Side-chain edits in a minibinder against a DUF4376 protein

The target is a DUF4376 domain-containing protein from the Rhizobium/Agrobacterium group, and the sequence shown may be one domain of it. The site combines a largely nonpolar helical surface near its C-terminus with a patch of aromatic residues and proline nearer its N-terminus.

Target sequence: MNVYYVQRRDGKIVSVSPLPQEGFDDIAVPIDDPELVTFFNPPGPDPATLKQQLRASIDIAAETERLKYITGGSGQAMPYQQKSDEAKRYLAAIEASEALELSSFPLLAAEVGITAPTIGEVANVIYAAFTQWQVIGGAIEAVRLGTKAAIEIAVTVAEAETAAAAASWPNA

Starting binder, 64 residues: NIQRLIRKLATEALLLEKLQEKIEETGDGDEAERAAIGFAVFSRAHEQTEREYRRAVEEARAAR

Folding the sequences together gives this model.
Amino acid sequence: MNVYYVQRRDGKIVSVSPLPQEGFDDIAVPIDDPELVTFFNPPGPDPATLKQQLRASIDIAAETERLKYITGGSGQAMPYQQKSDEAKRYLAAIEASEALELSSFPLLAAEVGITAPTIGEVANVIYAAFTQWQVIGGAIEAVRLGTKAAIEIAVTVAEAETAAAAASWPNA
Amino acid sequence: NIQRLIRKLATEALLLEKLQEKIEETGDGDEAERAAIGFAVFSRAHEQTEREYRRAVEEARAAR
Repeated sequence: MNVYYVQRRDGKIVSVSPLPQEGFDDIAVPIDDPELVTFFNPPGPDPATLKQQLRASIDIAAETERLKYITGGSGQAMPYQQKSDEAKRYLAAIEASEALELSSFPLLAAEVGITAPTIGEVANVIYAAFTQWQVIGGAIEAVRLGTKAAIEIAVTVAEAETAAAAASWPNA
Repeated sequence: NIQRLIRKLATEALLLEKLQEKIEETGDGDEAERAAIGFAVFSRAHEQTEREYRRAVEEARAAR
């Protein structure tokens, strides 16, 4: 939304609308117009302390989100690199039509009949969980870094609070 | 509720412009990359706020 229609009293903006309305000026004002910027962001206290607190709360929220995956199942199954490495090797060998030595996949074999009925299905389950954990972890980090960048450029309390509130965590 | 969403939309638009300016100003490096990540994240949030605003306007109209 790049323009607003404004209503004025004594030459000053008192109300805004994204759509034409009776009692409003006929010509819309760009969002970056200094008068409109001041209307949305009136002078106020320096947000520096608030921004520091908000950045800290974003770090805490990101950690809380990571813990959901560790305790919620998809992250619990695979803190172990060795299982995911076995699953990747198994699936790659199948795709390449290579001969398989089941003794080379002891972690997968141990889960047959527990995680899934066959070693191929076990490998798919483990690899899917690992992939999901990597995707979710990356998404959490992107939200953390991106939200903090938006907070950093905020110069008013309203901007800082809006930036922090924009954090949308994966699986939230 | 509608006026709150209008103010939120306006503030979000200003932050997106500032993030875009930061990307262009810095060019490359860690600061530009973080601003670009922020722009992408915040753009999705802005789209959500726009949907909330449209829903609020439709509900207000239906209640008349």

In the binder's first helix, I6, R7 and A10 cover the target patch of Y4, P18, F39 and F40, while T11, L15, K18 and L19 meet the target between A150 and A163. The second helix sets I37, F42 and A45 against the target's helices and Y53 against target P18. All structures and outcomes here are computed, so each statement about binding reflects a modelled interface and no measurement. Each step edits the running best and is compared with it.

Step 1. What does R7A do to the starting binder?

Prediction: It is neutral, and the start remains the running best. Binder R7 lies against target F39 and F40, whereas alanine reaches only F40. The long side chain appears dispensable here.

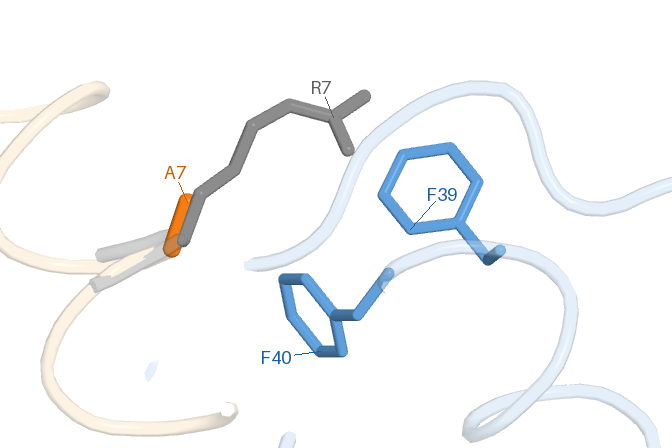
R7A beside target F39 and F40, with the old side chain gray, the new one orange and target residues blue. The close-ups each come from a single predicted structure, whose polar contacts are dashed; a bond that most other predictions lack is treated as absent in the text.

Step 2. How does R7F+E12S+H46L fare?

Prediction: The combination is deleterious and is dropped. Beforehand, binder R7 meets target F39 and F40, E12 grazes target T162, and H46 on the second helix has no lasting partner. The variant cannot be placed reliably on the target, so contacts cannot show which edit is responsible.

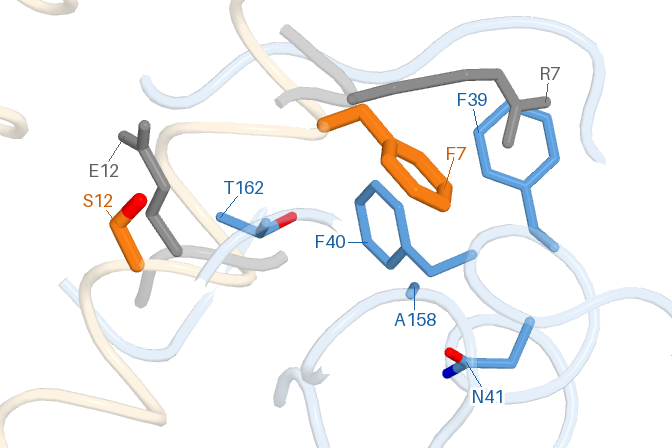
R7F+E12S with target F39, F40, N41, A158 and T162.

Step 3. What follows from I6W+K18N?

Prediction: This pair is strongly deleterious and is set aside. Binder I6 originally rests on target Y4 and P18, while K18 lies along target I153 and forms a salt bridge with E159. The variant has no dependable pose. Tryptophan may crowd its site, and short, uncharged asparagine cannot make a salt bridge, but the effects are not separated.

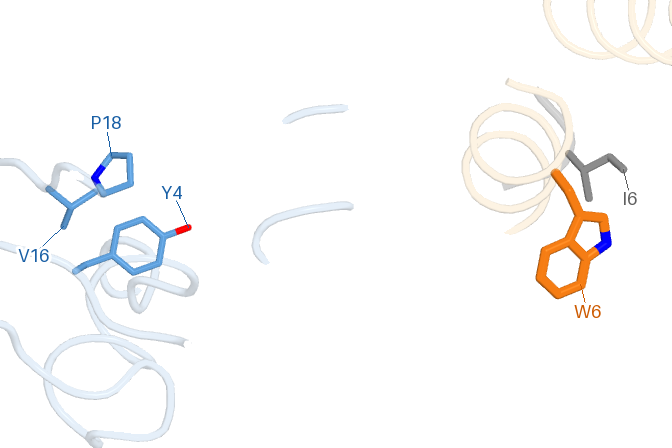
I6W with target Y4, V16 and P18.

Step 4. What is the effect of I37L?

Prediction: It is strongly beneficial and gives the new running best. This second-helix residue keeps its contact with target A142 and exchanges G146 for L145. Leucine is the same size as isoleucine but branches farther from the backbone, which may fit it better against the target's leucine.

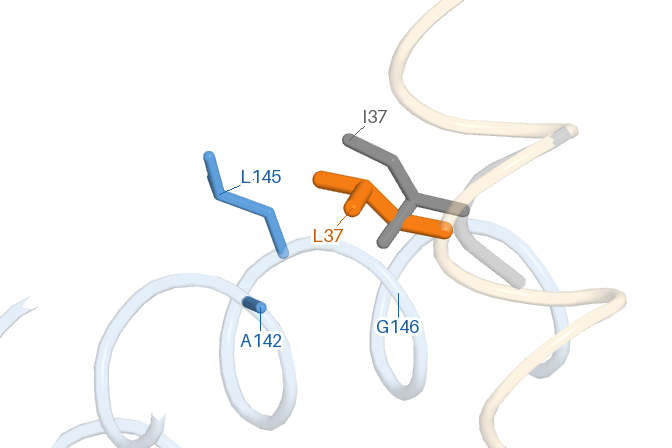
I37L with target A142, L145 and G146.

Step 5. How does L37V+V41A+R61Q compare?

Prediction: The set is strongly deleterious, so the running best stands. Before the edits, binder L37 meets target A142 and L145, V41 skims the nearby helical surface, and R61 has no stable contact. Afterward, no reliable pose emerges. Shortening neighbouring nonpolar side chains may leave a gap, though no edit is tested alone.

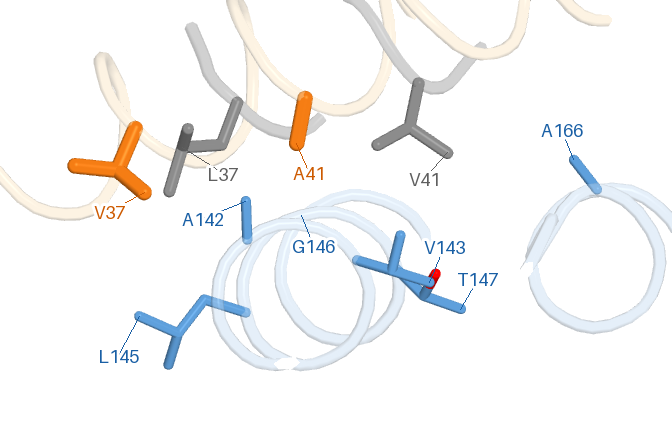
L37V+V41A with target A142, V143, L145, G146, T147 and A166.

Step 6. What happens with Q3F+E12L+V41R?

Prediction: These edits are strongly deleterious and are discarded. The original residues touch only lightly: Q3 at target S15 and V16, E12 at target T162, and V41 at target A142, V143, T147 and A166. The variant's placement is uncertain. A long, charged arginine facing a mostly nonpolar surface is one possible cause.

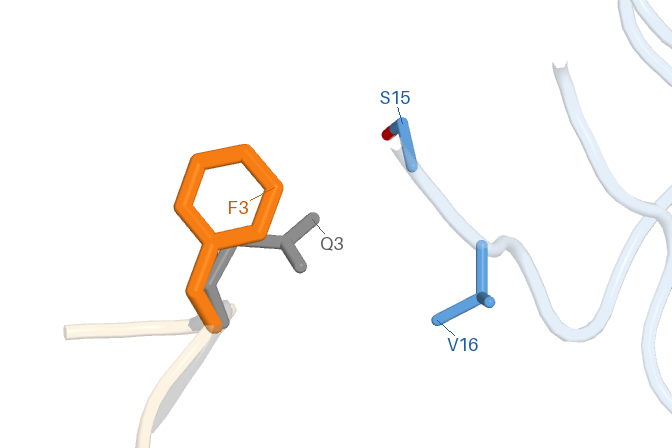
Q3F with target S15 and V16, the variant laid onto the earlier design's pose.

Step 7. What does I6A+R7K+F42I do?

Prediction: Together the edits are beneficial, and all carry forward. Binder A6 keeps target Y4 but releases P18. K7 keeps target F40 but loses arginine's contact with F39, including a backbone hydrogen bond. Position 42 moves from target T162, A163 and A166 to A150. Elsewhere, binder A10, L14 and V41 gain target I31, E159 and G146, respectively. Smaller side chains may let the helices settle differently, but the credit belongs to the set.

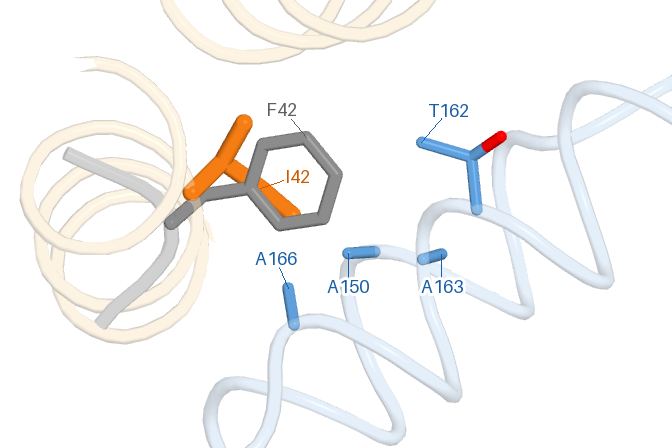
F42I with target A150, T162, A163 and A166.

Step 8. How does G38A fare?

Prediction: The edit is neutral and is not kept. Glycine in the second helix only brushes target G146, while alanine's methyl group sits against G146, A149 and A150. Binder L14 loses target E159 and binder L19 loses target A150, which may offset the gain.

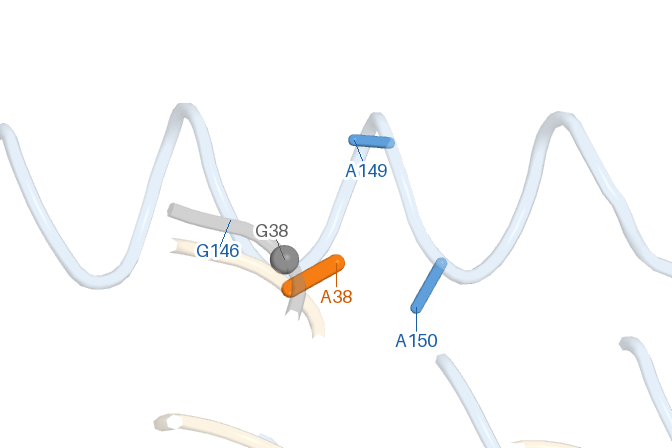
G38A with target G146, A149 and A150.

Step 9. What comes of A10F?

Prediction: The outcome is neutral, and alanine stays. Alanine touches target I31 and F40, and the ring extends this to Y4, L36 and V37. Binder Y53 also gains hydrogen bonds to target S17 and Q21, while binder A6 and L14 lose target Y4 and E159. There seems to be room for a ring without any net reward.

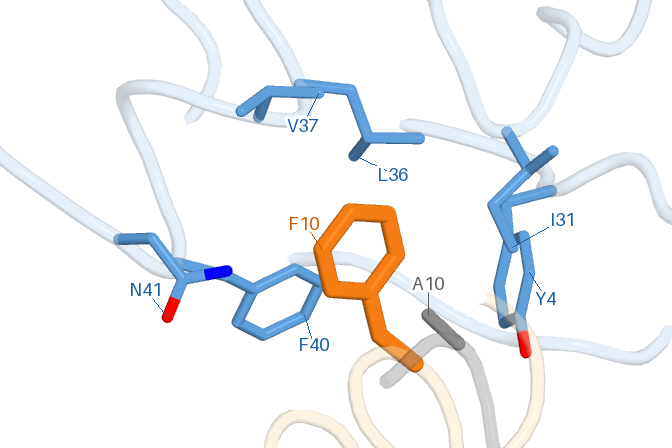
A10F with target Y4, I31, L36, V37, F40 and N41.

Step 10. What is the effect of A6I+R34V?

Prediction: The pair is neutral, leaving the running best unchanged. Isoleucine reaches beyond target Y4 to V16, P18 and F40. Position 34, in the second helix, only skims target L145, G146 and A149 with either side chain. Binder K7 gains target F39, but A10 loses target I31 and L14 loses target E159, so the changes may cancel.

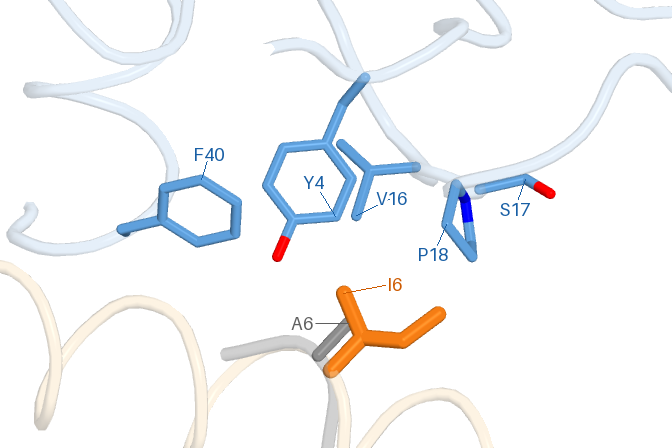
A6I with target Y4, V16, S17, P18 and F40.

Step 11. How does Q3M+T11L+E12L compare?

Prediction: It comes out neutral and is not adopted. Methionine touches target S15, V16 and F39 but gives up glutamine's hydrogen bonds to S15 and the V16 backbone. L11 adds target N41 and A158 to threonine's E159 and T162. L12 rests on target T162, which glutamate only grazes, and binder L15 loses target E159. Added nonpolar contact may be balancing lost hydrogen bonds.

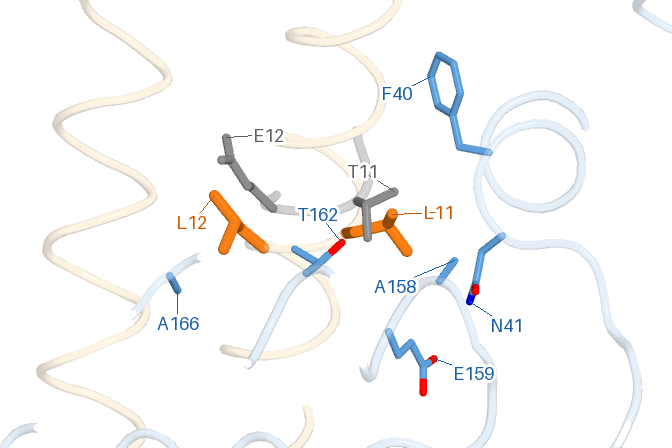
T11L+E12L with target F40, N41, A158, E159, T162 and A166.

Step 12. What happens with T11L+R64Q?

Prediction: This pair is beneficial and joins the running best. L11 again extends from target E159 and T162 to N41 and A158, while the binder's terminal residue 64 has no lasting contact in either form. Binder Q3 gains target F39, and binder A10 and L15 lose target I31 and E159. Leucine's reach across both parts of the site is a plausible explanation, though T11L is not isolated. If so, its companions in step 11 may mask the benefit.

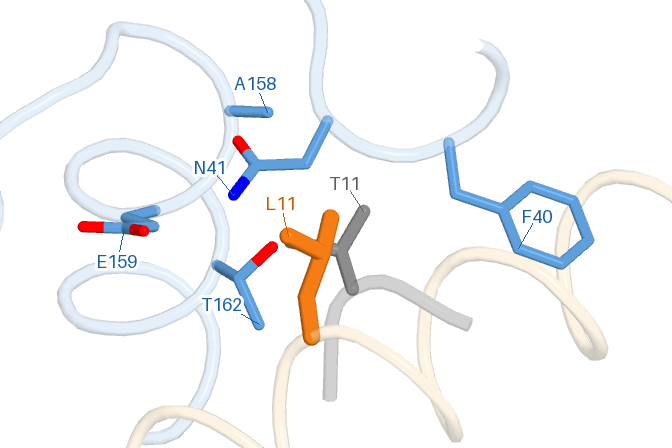
T11L with target F40, N41, A158, E159 and T162.

Step 13. What does L19F do?

Prediction: Its effect is neutral, so leucine remains. The ring keeps target A150 and I153 and adds A149, while binder A6 gains target F40 and V41 gains target T147. Leucine appears to cover this nonpolar patch well enough already.

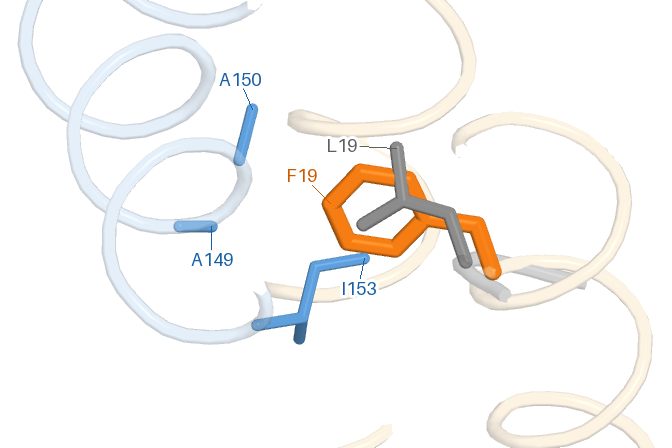
L19F with target A149, A150 and I153.

Step 14. What follows from K18H?

Prediction: The edit is deleterious, and lysine stays. Histidine keeps target I153 and adds V155, but a hydrogen bond replaces the salt bridge to target E159. Binder L15 trades target I153 for A154 and E159, and binder K22 picks up I153. Farther away, binder Q3 and V57 lose target F39 and P18. Histidine is shorter and mostly uncharged, so the lost charge pairing is a likely cost.

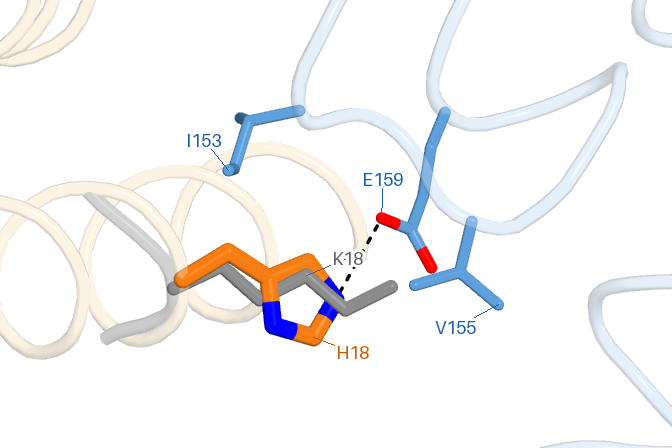
K18H with target I153, V155 and E159, the old binder laid onto the new pose.

Step 15. How does A10F fare with L11 now beside it?

Prediction: It is again neutral and is left out. Alanine now touches only target F40, and phenylalanine adds I31 and V37. As in step 9, broader contact here brings no predicted advantage.

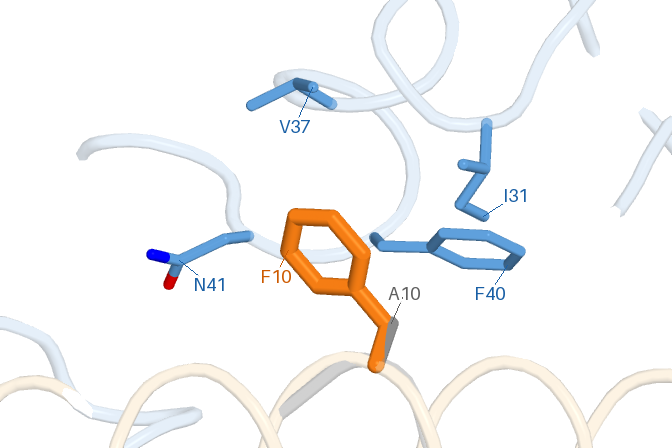
A10F with target I31, V37, F40 and N41.

Step 16. What comes of A6Y+K18F?

Prediction: The pair is strongly deleterious and is rejected. Binder A6 starts against target Y4, and K18 against target I153 and E159, but neither new ring finds a steady partner. The binder shifts, and its Q3, A10 and L11 lose target F39, F40 and E159, respectively. As in step 3, bulk at position 6 coincides with a lost charge at 18, and either could contribute.

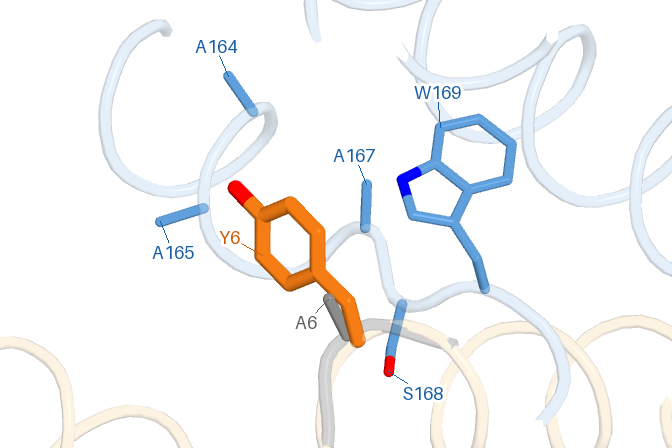
A6Y with target A164, A165, A167, S168 and W169, the old binder laid onto the new pose.

The best design overall comes from step 12 and carries I6A+R7K+T11L+I37L+F42I+R64Q. Relative to the start, these edits together are predicted to be strongly beneficial, and the interface is modelled with confidence.

Final binder: NIQRLAKKLALEALLLEKLQEKIEETGDGDEAERAALGFAVISRAHEQTEREYRRAVEEARAAQ

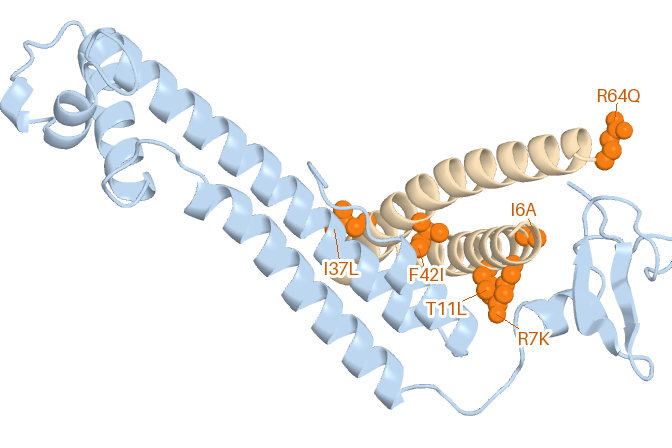
The final complex, with the target pale blue, the binder pale orange and side chains that differ from the start as orange spheres.

The predictions favor a binder with medium-sized nonpolar side chains against the target's helices. The clearest preference is leucine at 37, against target A142 and L145. Around it, binder V41 meets target G146 and A166, and binder L15 and L19 share target I153. Leucine at 11, spanning target N41 and A158, and isoleucine at 42, on target A150, have support only in combination with other edits.

Among polar residues, the predictions favor lysine at 18, paired with target E159. Glutamine at 3 supplies hydrogen bonds to target S15 and V16, though their value is not tested alone. At the target's aromatic patch, binder A6, K7 and A10 suffice, and the larger side chains tried at 10, 19 and 38 bring no predicted gain. The main thing to avoid is losing the charge at 18. On the less direct evidence of combined edits, large aromatics at 6, shortening 37 and 41 together, and arginine at 41 are also disfavored.